Target, the molybdopterin synthase sulfur carrier subunit from the PVC group: MIKVLFFAQLKDAFGVGERTMEAREGTTVSEFIQSLFEETAVARLKGLPMLYSINEDFVDENQALRDKDTLALLPPVAGG

Starting antibody Fv, numbered sequentially along each chain: VH: EVQLVESGGGLVQPGGSLRLSCAASGFTVSDYFIHWVRQAPGKGLEWVASIYTNFDLIYYADSVKGRFTISADTSKNTAYLQMNSLRAEDTAVYYCARSDDNGNYAYWGQGTLVTVSS VL: DIQMTQSPSSLSASVGDRVTITCRASQSGLIAVAWYQQKPGKAPKLLIYSNKFLQSGVPSRFSGSRSGTDFTLTISSLQPEDFATYYCQQLTDPPPTFGQGTKVEIK

The site spans the target's Leu45–Leu51 stretch, its Glu56–Asp60 loop and its C-terminal tail, Pro76–Gly80. The heavy chain meets the first, the light chain meets the second, and both share the tail. Structures and outcomes alike are computed: a prediction, not an assay, decides each verdict. Each trial is compared with the working design, the best so far, which changes only when substitutions are kept.

Trial 1. Introduced into this binder, light-chain F53K/P95V is a predicted setback for binding. Phe53 in CDR-L2 rests against target Val59 and Asp60, whereas lysine only skims that loop. Val95 loses proline's faint contact with the tail, and heavy-chain Trp47 loses its hydrogen bond to target Ala78. Either patch could explain the decline.

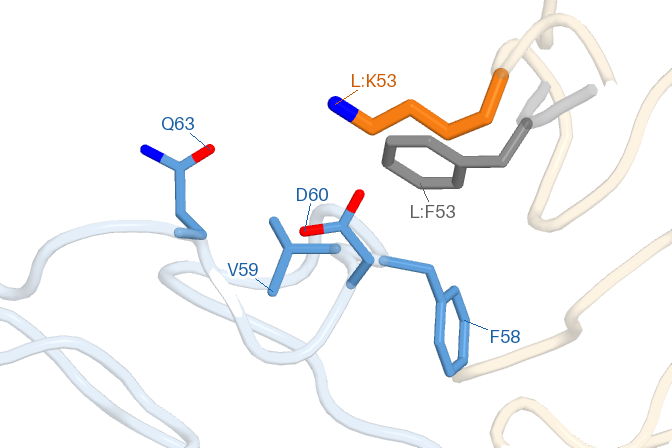
Light-chain F53K near target Phe58, Val59, Asp60 and Gln63, with the old side chain gray, the new one orange and target residues blue. Throughout, dashed lines are the polar contacts of just the one model drawn; a bond that most other predictions lack is treated as absent in the text.

Trial 2. Heavy-chain F55M/Y59E with light-chain D93M seems, in the model, to help binding. Met55 in CDR-H2 retains phenylalanine's hydrophobic contacts with target Leu45 and Leu48, though not Gly47. Glu59 follows tyrosine along target Ala78 and Gly79, and Met93 stays peripheral. Heavy-chain Tyr52 gains target Leu48, but the contacts offer no clear explanation. All three substitutions are kept.

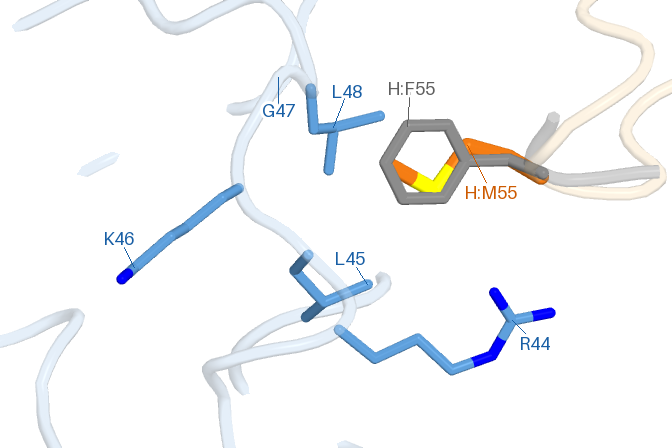
Heavy-chain F55M beside target Leu45, Gly47 and Leu48.

Trial 3. Given heavy-chain N54D with light-chain A32W/P94L, the model would expect greatly diminished binding. It cannot place the antibody reliably, so the new contacts are unknown. Previously, Asn54 grazed target Arg44, Pro94 lay along the tail, and Ala32 in CDR-L1 sat against target Leu51 and Phe58. Tryptophan may be too bulky for that spot.

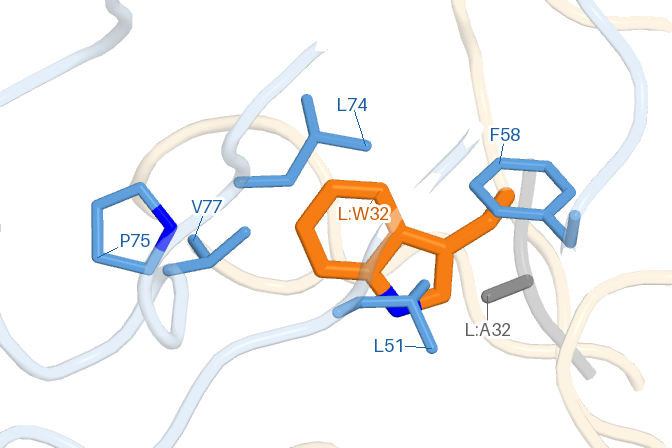
Light-chain A32W with target Leu51, Phe58, Leu74 and Val77.

Trial 4. Heavy-chain F33L/N102I is a modelled setback for binding. In CDR-H1, leucine lacks the aromatic ring's reach to target Ala78 and only brushes Pro49. In CDR-H3, Ile102 makes nonpolar contact with target Met50 and Leu51 but cannot supply asparagine's side-chain hydrogen bond to the Met50 backbone.

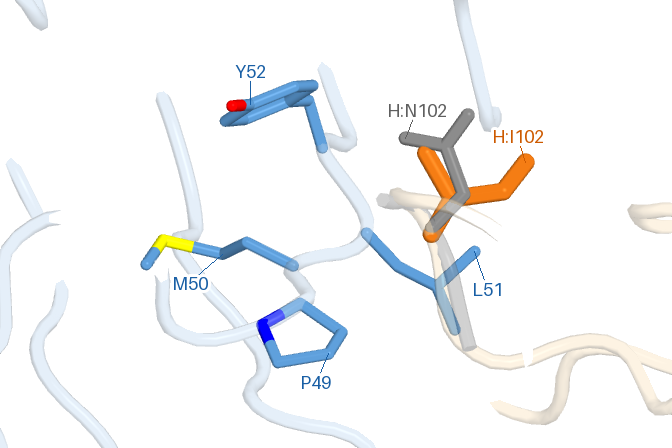
Heavy-chain N102I near target Pro49, Met50, Leu51 and Tyr52.

Trial 5. Heavy-chain S50G with light-chain F53S/P94S seems to hurt predicted binding. Gly50 largely gives up target Ala78, Ser53 lets go of target Val59 and Asp60, and Ser94 holds target Val77 but not Gly79 or Gly80. Smaller side chains probably leave too little surface in contact.

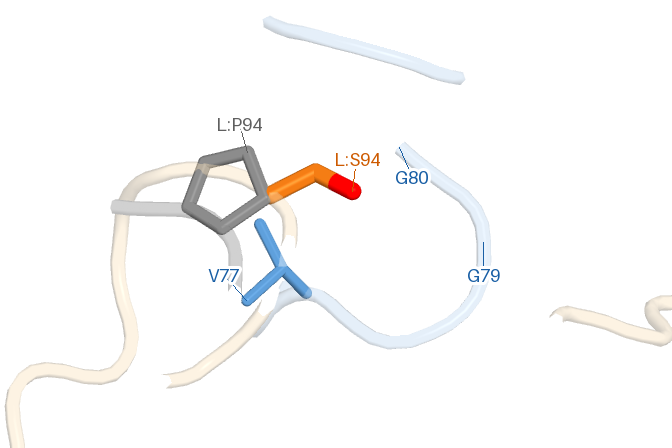
Light-chain P94S beside target Val77, Gly79 and Gly80.

Trial 6. Given light-chain A32L/F53M, the model would expect sharply diminished binding. No dependable arrangement of the complex emerges. The original residues flank the target's Phe58–Asp60 segment, and although both replacements are hydrophobic, leucine may crowd the space alanine fills.

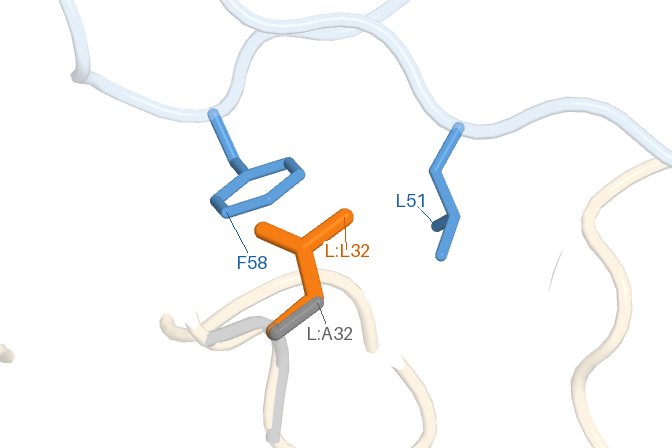
Light-chain A32L laid onto the earlier design's pose, with target Leu51 and Phe58.

Trial 7. Heavy-chain S50A with light-chain S50L is a computed setback for binding. Heavy-chain Ala50 still touches target Ala78, and light-chain Leu50 firms up serine's weak contact with target Phe58. However, light-chain Ala32 loses target Leu51 and Phe53 loses target Asp60, suggesting that the added bulk displaces its neighbours.

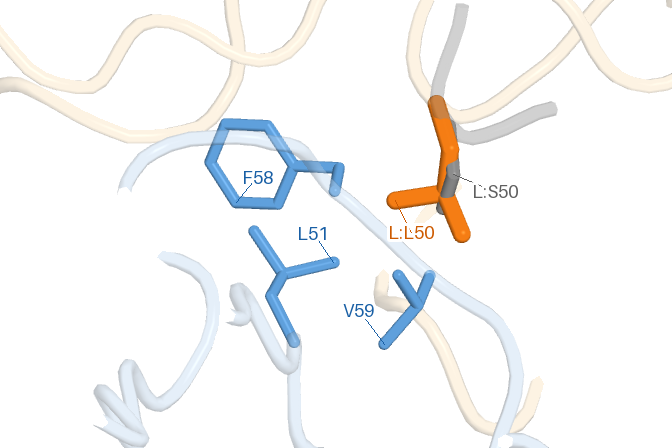
Light-chain S50L near target Leu51, Phe58 and Val59.

Trial 8. Heavy-chain N54S/N102W with light-chain L91P seems, in the model, to hurt binding badly. Ser54 drops a marginal contact with target Arg44, and Trp102 trades the hydrogen bond to target Met50 for glancing contacts. Pro91 preserves the backbone hydrogen bond to target Val77, but light-chain Leu30 loses target Phe58 and Ala32 loses target Leu51. Both chains appear less well seated.

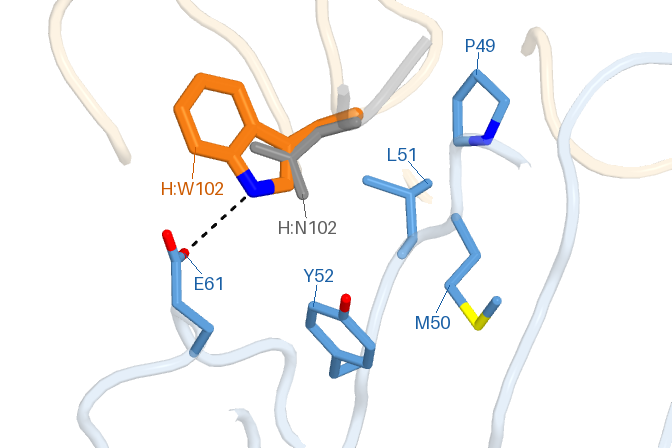
Heavy-chain N102W near target Met50, Leu51, Tyr52 and Glu61.

Trial 9. Given light-chain A32S/F53W, the model would expect much diminished binding. Ser32 retains alanine's partners, target Leu51 and Phe58, but puts a hydroxyl against nonpolar side chains. Trp53 exchanges packing against target Val59 and Asp60 for a hydrogen bond to the target's Phe58 backbone, perhaps a poor trade.

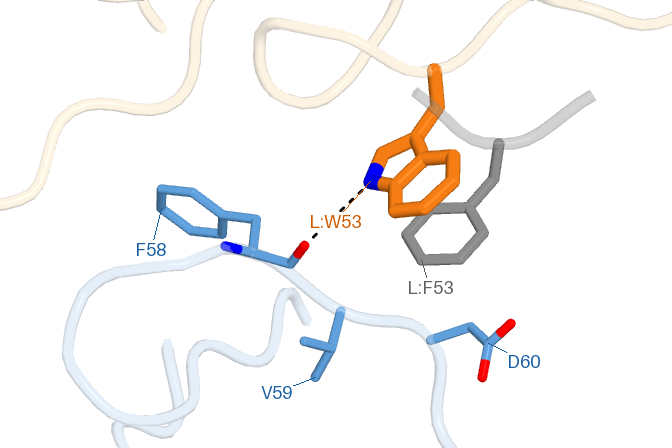
Light-chain F53W beside target Phe58, Val59 and Asp60.

Trial 10. Heavy-chain D100I with light-chain F53Y is a neutral change for predicted binding. Tyr53 preserves the ring's contacts and adds a hydrogen bond to the target's Asp60 backbone. Ile100, like aspartate, only grazes target Pro49, while heavy-chain Asn102 loses its bond to target Met50. Gain and loss may cancel, and the pair is not kept.

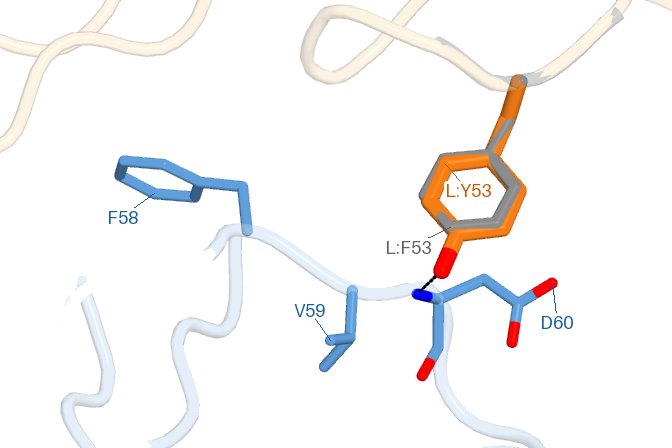
Light-chain F53Y beside target Phe58, Val59 and Asp60.

Trial 11. Heavy-chain G103A with light-chain A32S seems to hurt modelled binding severely. Ala103 presses on target Pro76, which glycine only brushed, and Ser32 again meets target Leu51 and Phe58. Light-chain Leu91 loses its backbone bond to target Val77, and Pro96 loses target Ala78. The new methyl may shift the tail, though serine appears in two large declines.

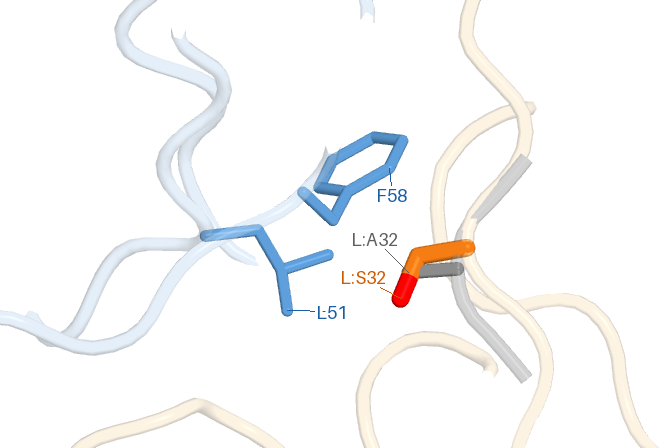
Light-chain A32S against target Leu51 and Phe58.

Trial 12. Given heavy-chain F33Y/H35F, the model would expect improved binding. Tyr33 maintains the aromatic contact with target Pro49 and Ala78, and Phe35 just reaches target Ala78 where histidine had no lasting contact. Heavy-chain Ser50 also forms a hydrogen bond to that alanine's backbone. The pair plausibly encloses the tail more snugly, and it is kept.

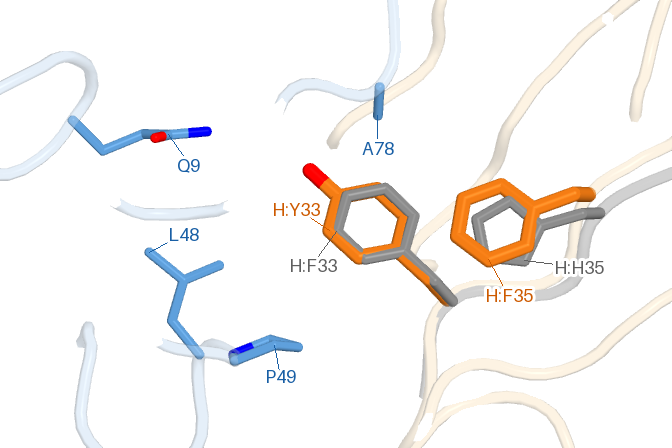
Heavy-chain F33Y/H35F near target Gln9, Leu48, Pro49 and Ala78.

Trial 13. Heavy-chain M55F with light-chain L91I is a predicted improvement for binding. The restored Phe55 covers the same target residues as methionine now does: Leu45, Gly47 and Leu48. Ile91 in CDR-L3 retains the backbone bond to target Val77 and adds contact with target Leu51, so its branched shape may fit this hydrophobic surface better. Both are kept.

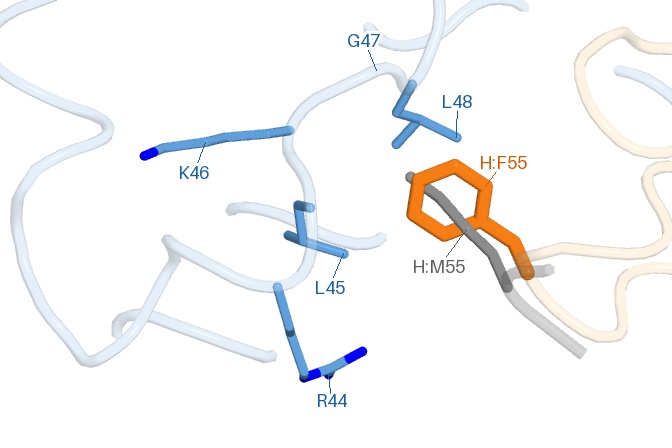
Heavy-chain M55F beside target Leu45, Gly47 and Leu48.

Trial 14. Heavy-chain D101T with light-chain N51A/F53G seems, in the model, to hurt binding greatly. Thr101 preserves the backbone bond to target Met50. Ala51 loses a faint contact with target Phe58, and Gly53 leaves target Val59 and Asp60 uncovered, a likely cost. Heavy-chain Tyr52 also loses its hydrogen bond to target Gly47.

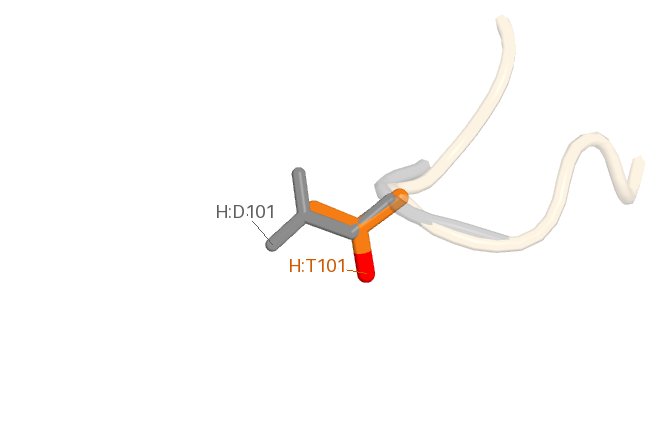
Heavy-chain D101T, with no target residue close enough to be drawn.

Trial 15. Given light-chain A32V/P95N, the model would expect greatly diminished binding. Val32 still meets target Leu51 and Phe58, and Asn95 replaces packing against target Gly80 with a hydrogen bond to its backbone. Yet light-chain Leu30 loses target Glu56, and Thr92 loses target Phe58 and Leu74. Valine's bulk or the missing proline may distort these loops.

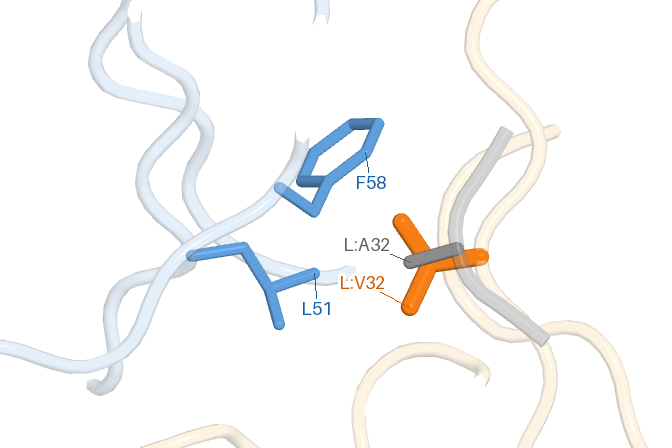
Light-chain A32V against target Leu51 and Phe58.

Trial 16. Heavy-chain L57E/E59Y is a computed improvement for binding. Leu57 in CDR-H2 only skimmed target Gln9 and Leu48, whereas glutamate forms a hydrogen bond with Gln9, a natural partner for a carboxylate. The restored Tyr59 lies against target Ala78 and Gly79, as Glu59 did. Either may contribute, and both are kept.

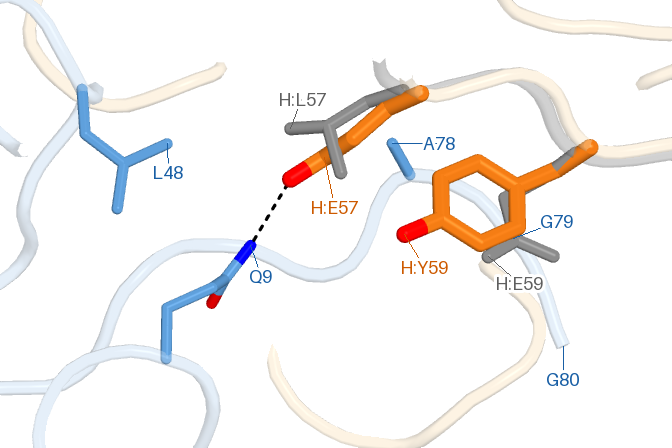
Heavy-chain L57E/E59Y near target Gln9, Leu48, Ala78 and Gly79.

Trial 17. Heavy-chain S50R/Y59F with light-chain F53I seems to hurt predicted binding badly. Phe59 and Ile53 retain their predecessors' partners. Arg50 bonds to the target's Val77 backbone instead of Ala78, and heavy-chain Tyr33 and Trp47 both lose that alanine. Arginine is probably too long for serine's place beside the tail.

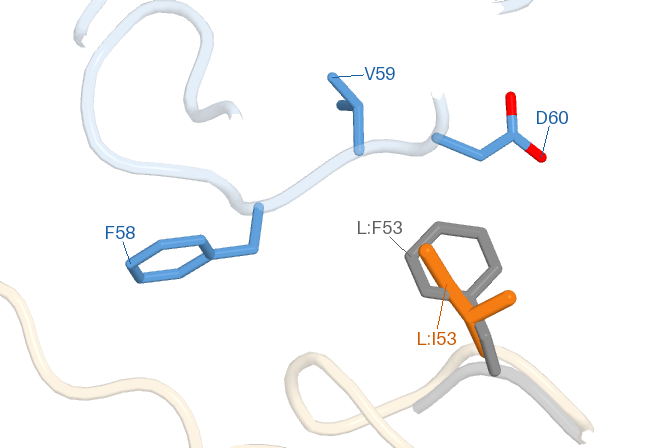
Light-chain F53I beside target Phe58, Val59 and Asp60.

Trial 18. Given heavy-chain D100E with light-chain T92P, the model would expect sharply diminished binding. Glu100 remains at the fringe of target Pro49, while Pro92 holds target Leu74 but loses Phe58. Heavy-chain Tyr33 gains a hydrogen bond to target Gln9, but Ser50 and Tyr52 lose theirs to target Ala78 and Gly47. Proline may reshape CDR-L3 and shift the whole antibody.

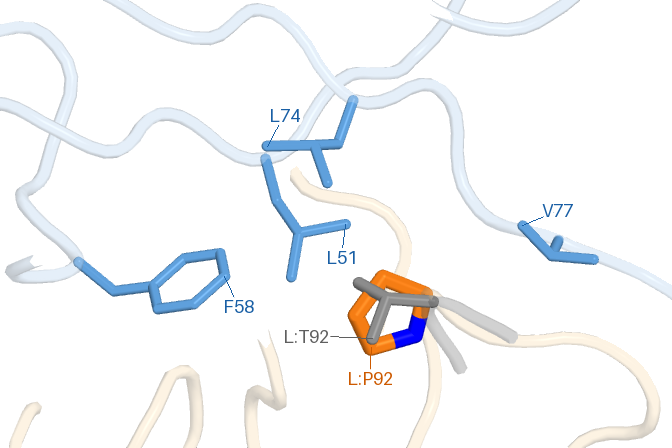
Light-chain T92P near target Leu51, Phe58, Leu74 and Val77.

The best design overall comes from trial 16 and carries heavy-chain F33Y/H35F/L57E and light-chain L91I/D93M. Its interface is confidently modelled, and its predicted binding is far better than the starting antibody's.

Final sequence: VH: EVQLVESGGGLVQPGGSLRLSCAASGFTVSDYYIFWVRQAPGKGLEWVASIYTNFDEIYYADSVKGRFTISADTSKNTAYLQMNSLRAEDTAVYYCARSDDNGNYAYWGQGTLVTVSS VL: DIQMTQSPSSLSASVGDRVTITCRASQSGLIAVAWYQQKPGKAPKLLIYSNKFLQSGVPSRFSGSRSGTDFTLTISSLQPEDFATYYCQQITMPPPTFGQGTKVEIK

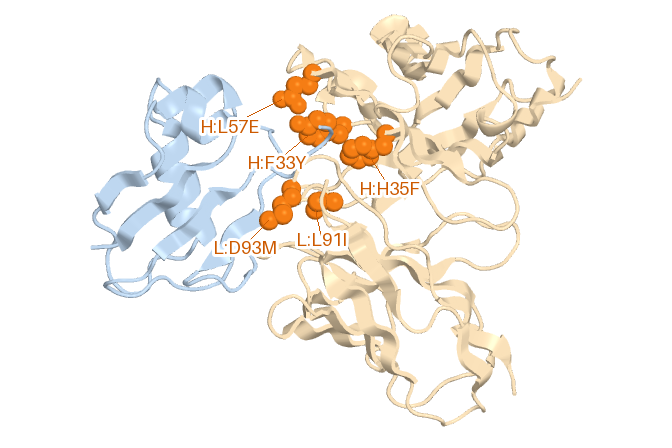
The final complex, with the target pale blue, the binder pale orange and side chains that differ from the start as orange spheres.

Since substitutions always came in groups, preferences at single positions are inferences. The predictions favor enclosing the target's tail with heavy-chain aromatics at 33, 35, 47 and 59, a small hydrogen-bonding Ser50, and light-chain prolines at 94–96. They favor light-chain Ile91 against target Leu51 and Pro76, and heavy-chain phenylalanine or methionine at 55 over target Leu45 and Leu48. The favored polar contacts run from heavy-chain Tyr52, Asp101 and Asn102 to the target backbone at Gly47 and Met50, and from heavy-chain Glu57 to target Gln9.

Around target Phe58, the predictions favor light-chain Leu30, Thr92 and a small, nonpolar Ala32, with phenylalanine or possibly tyrosine at 53 covering target Val59 and Asp60. Every variant replacing that alanine fares far worse. The predictions also argue against bulk at position 50 of either chain, large hydrophobic replacements for heavy-chain Asn102, new prolines at light-chain 91 or 92, and hydrogen bonds gained at the expense of close packing.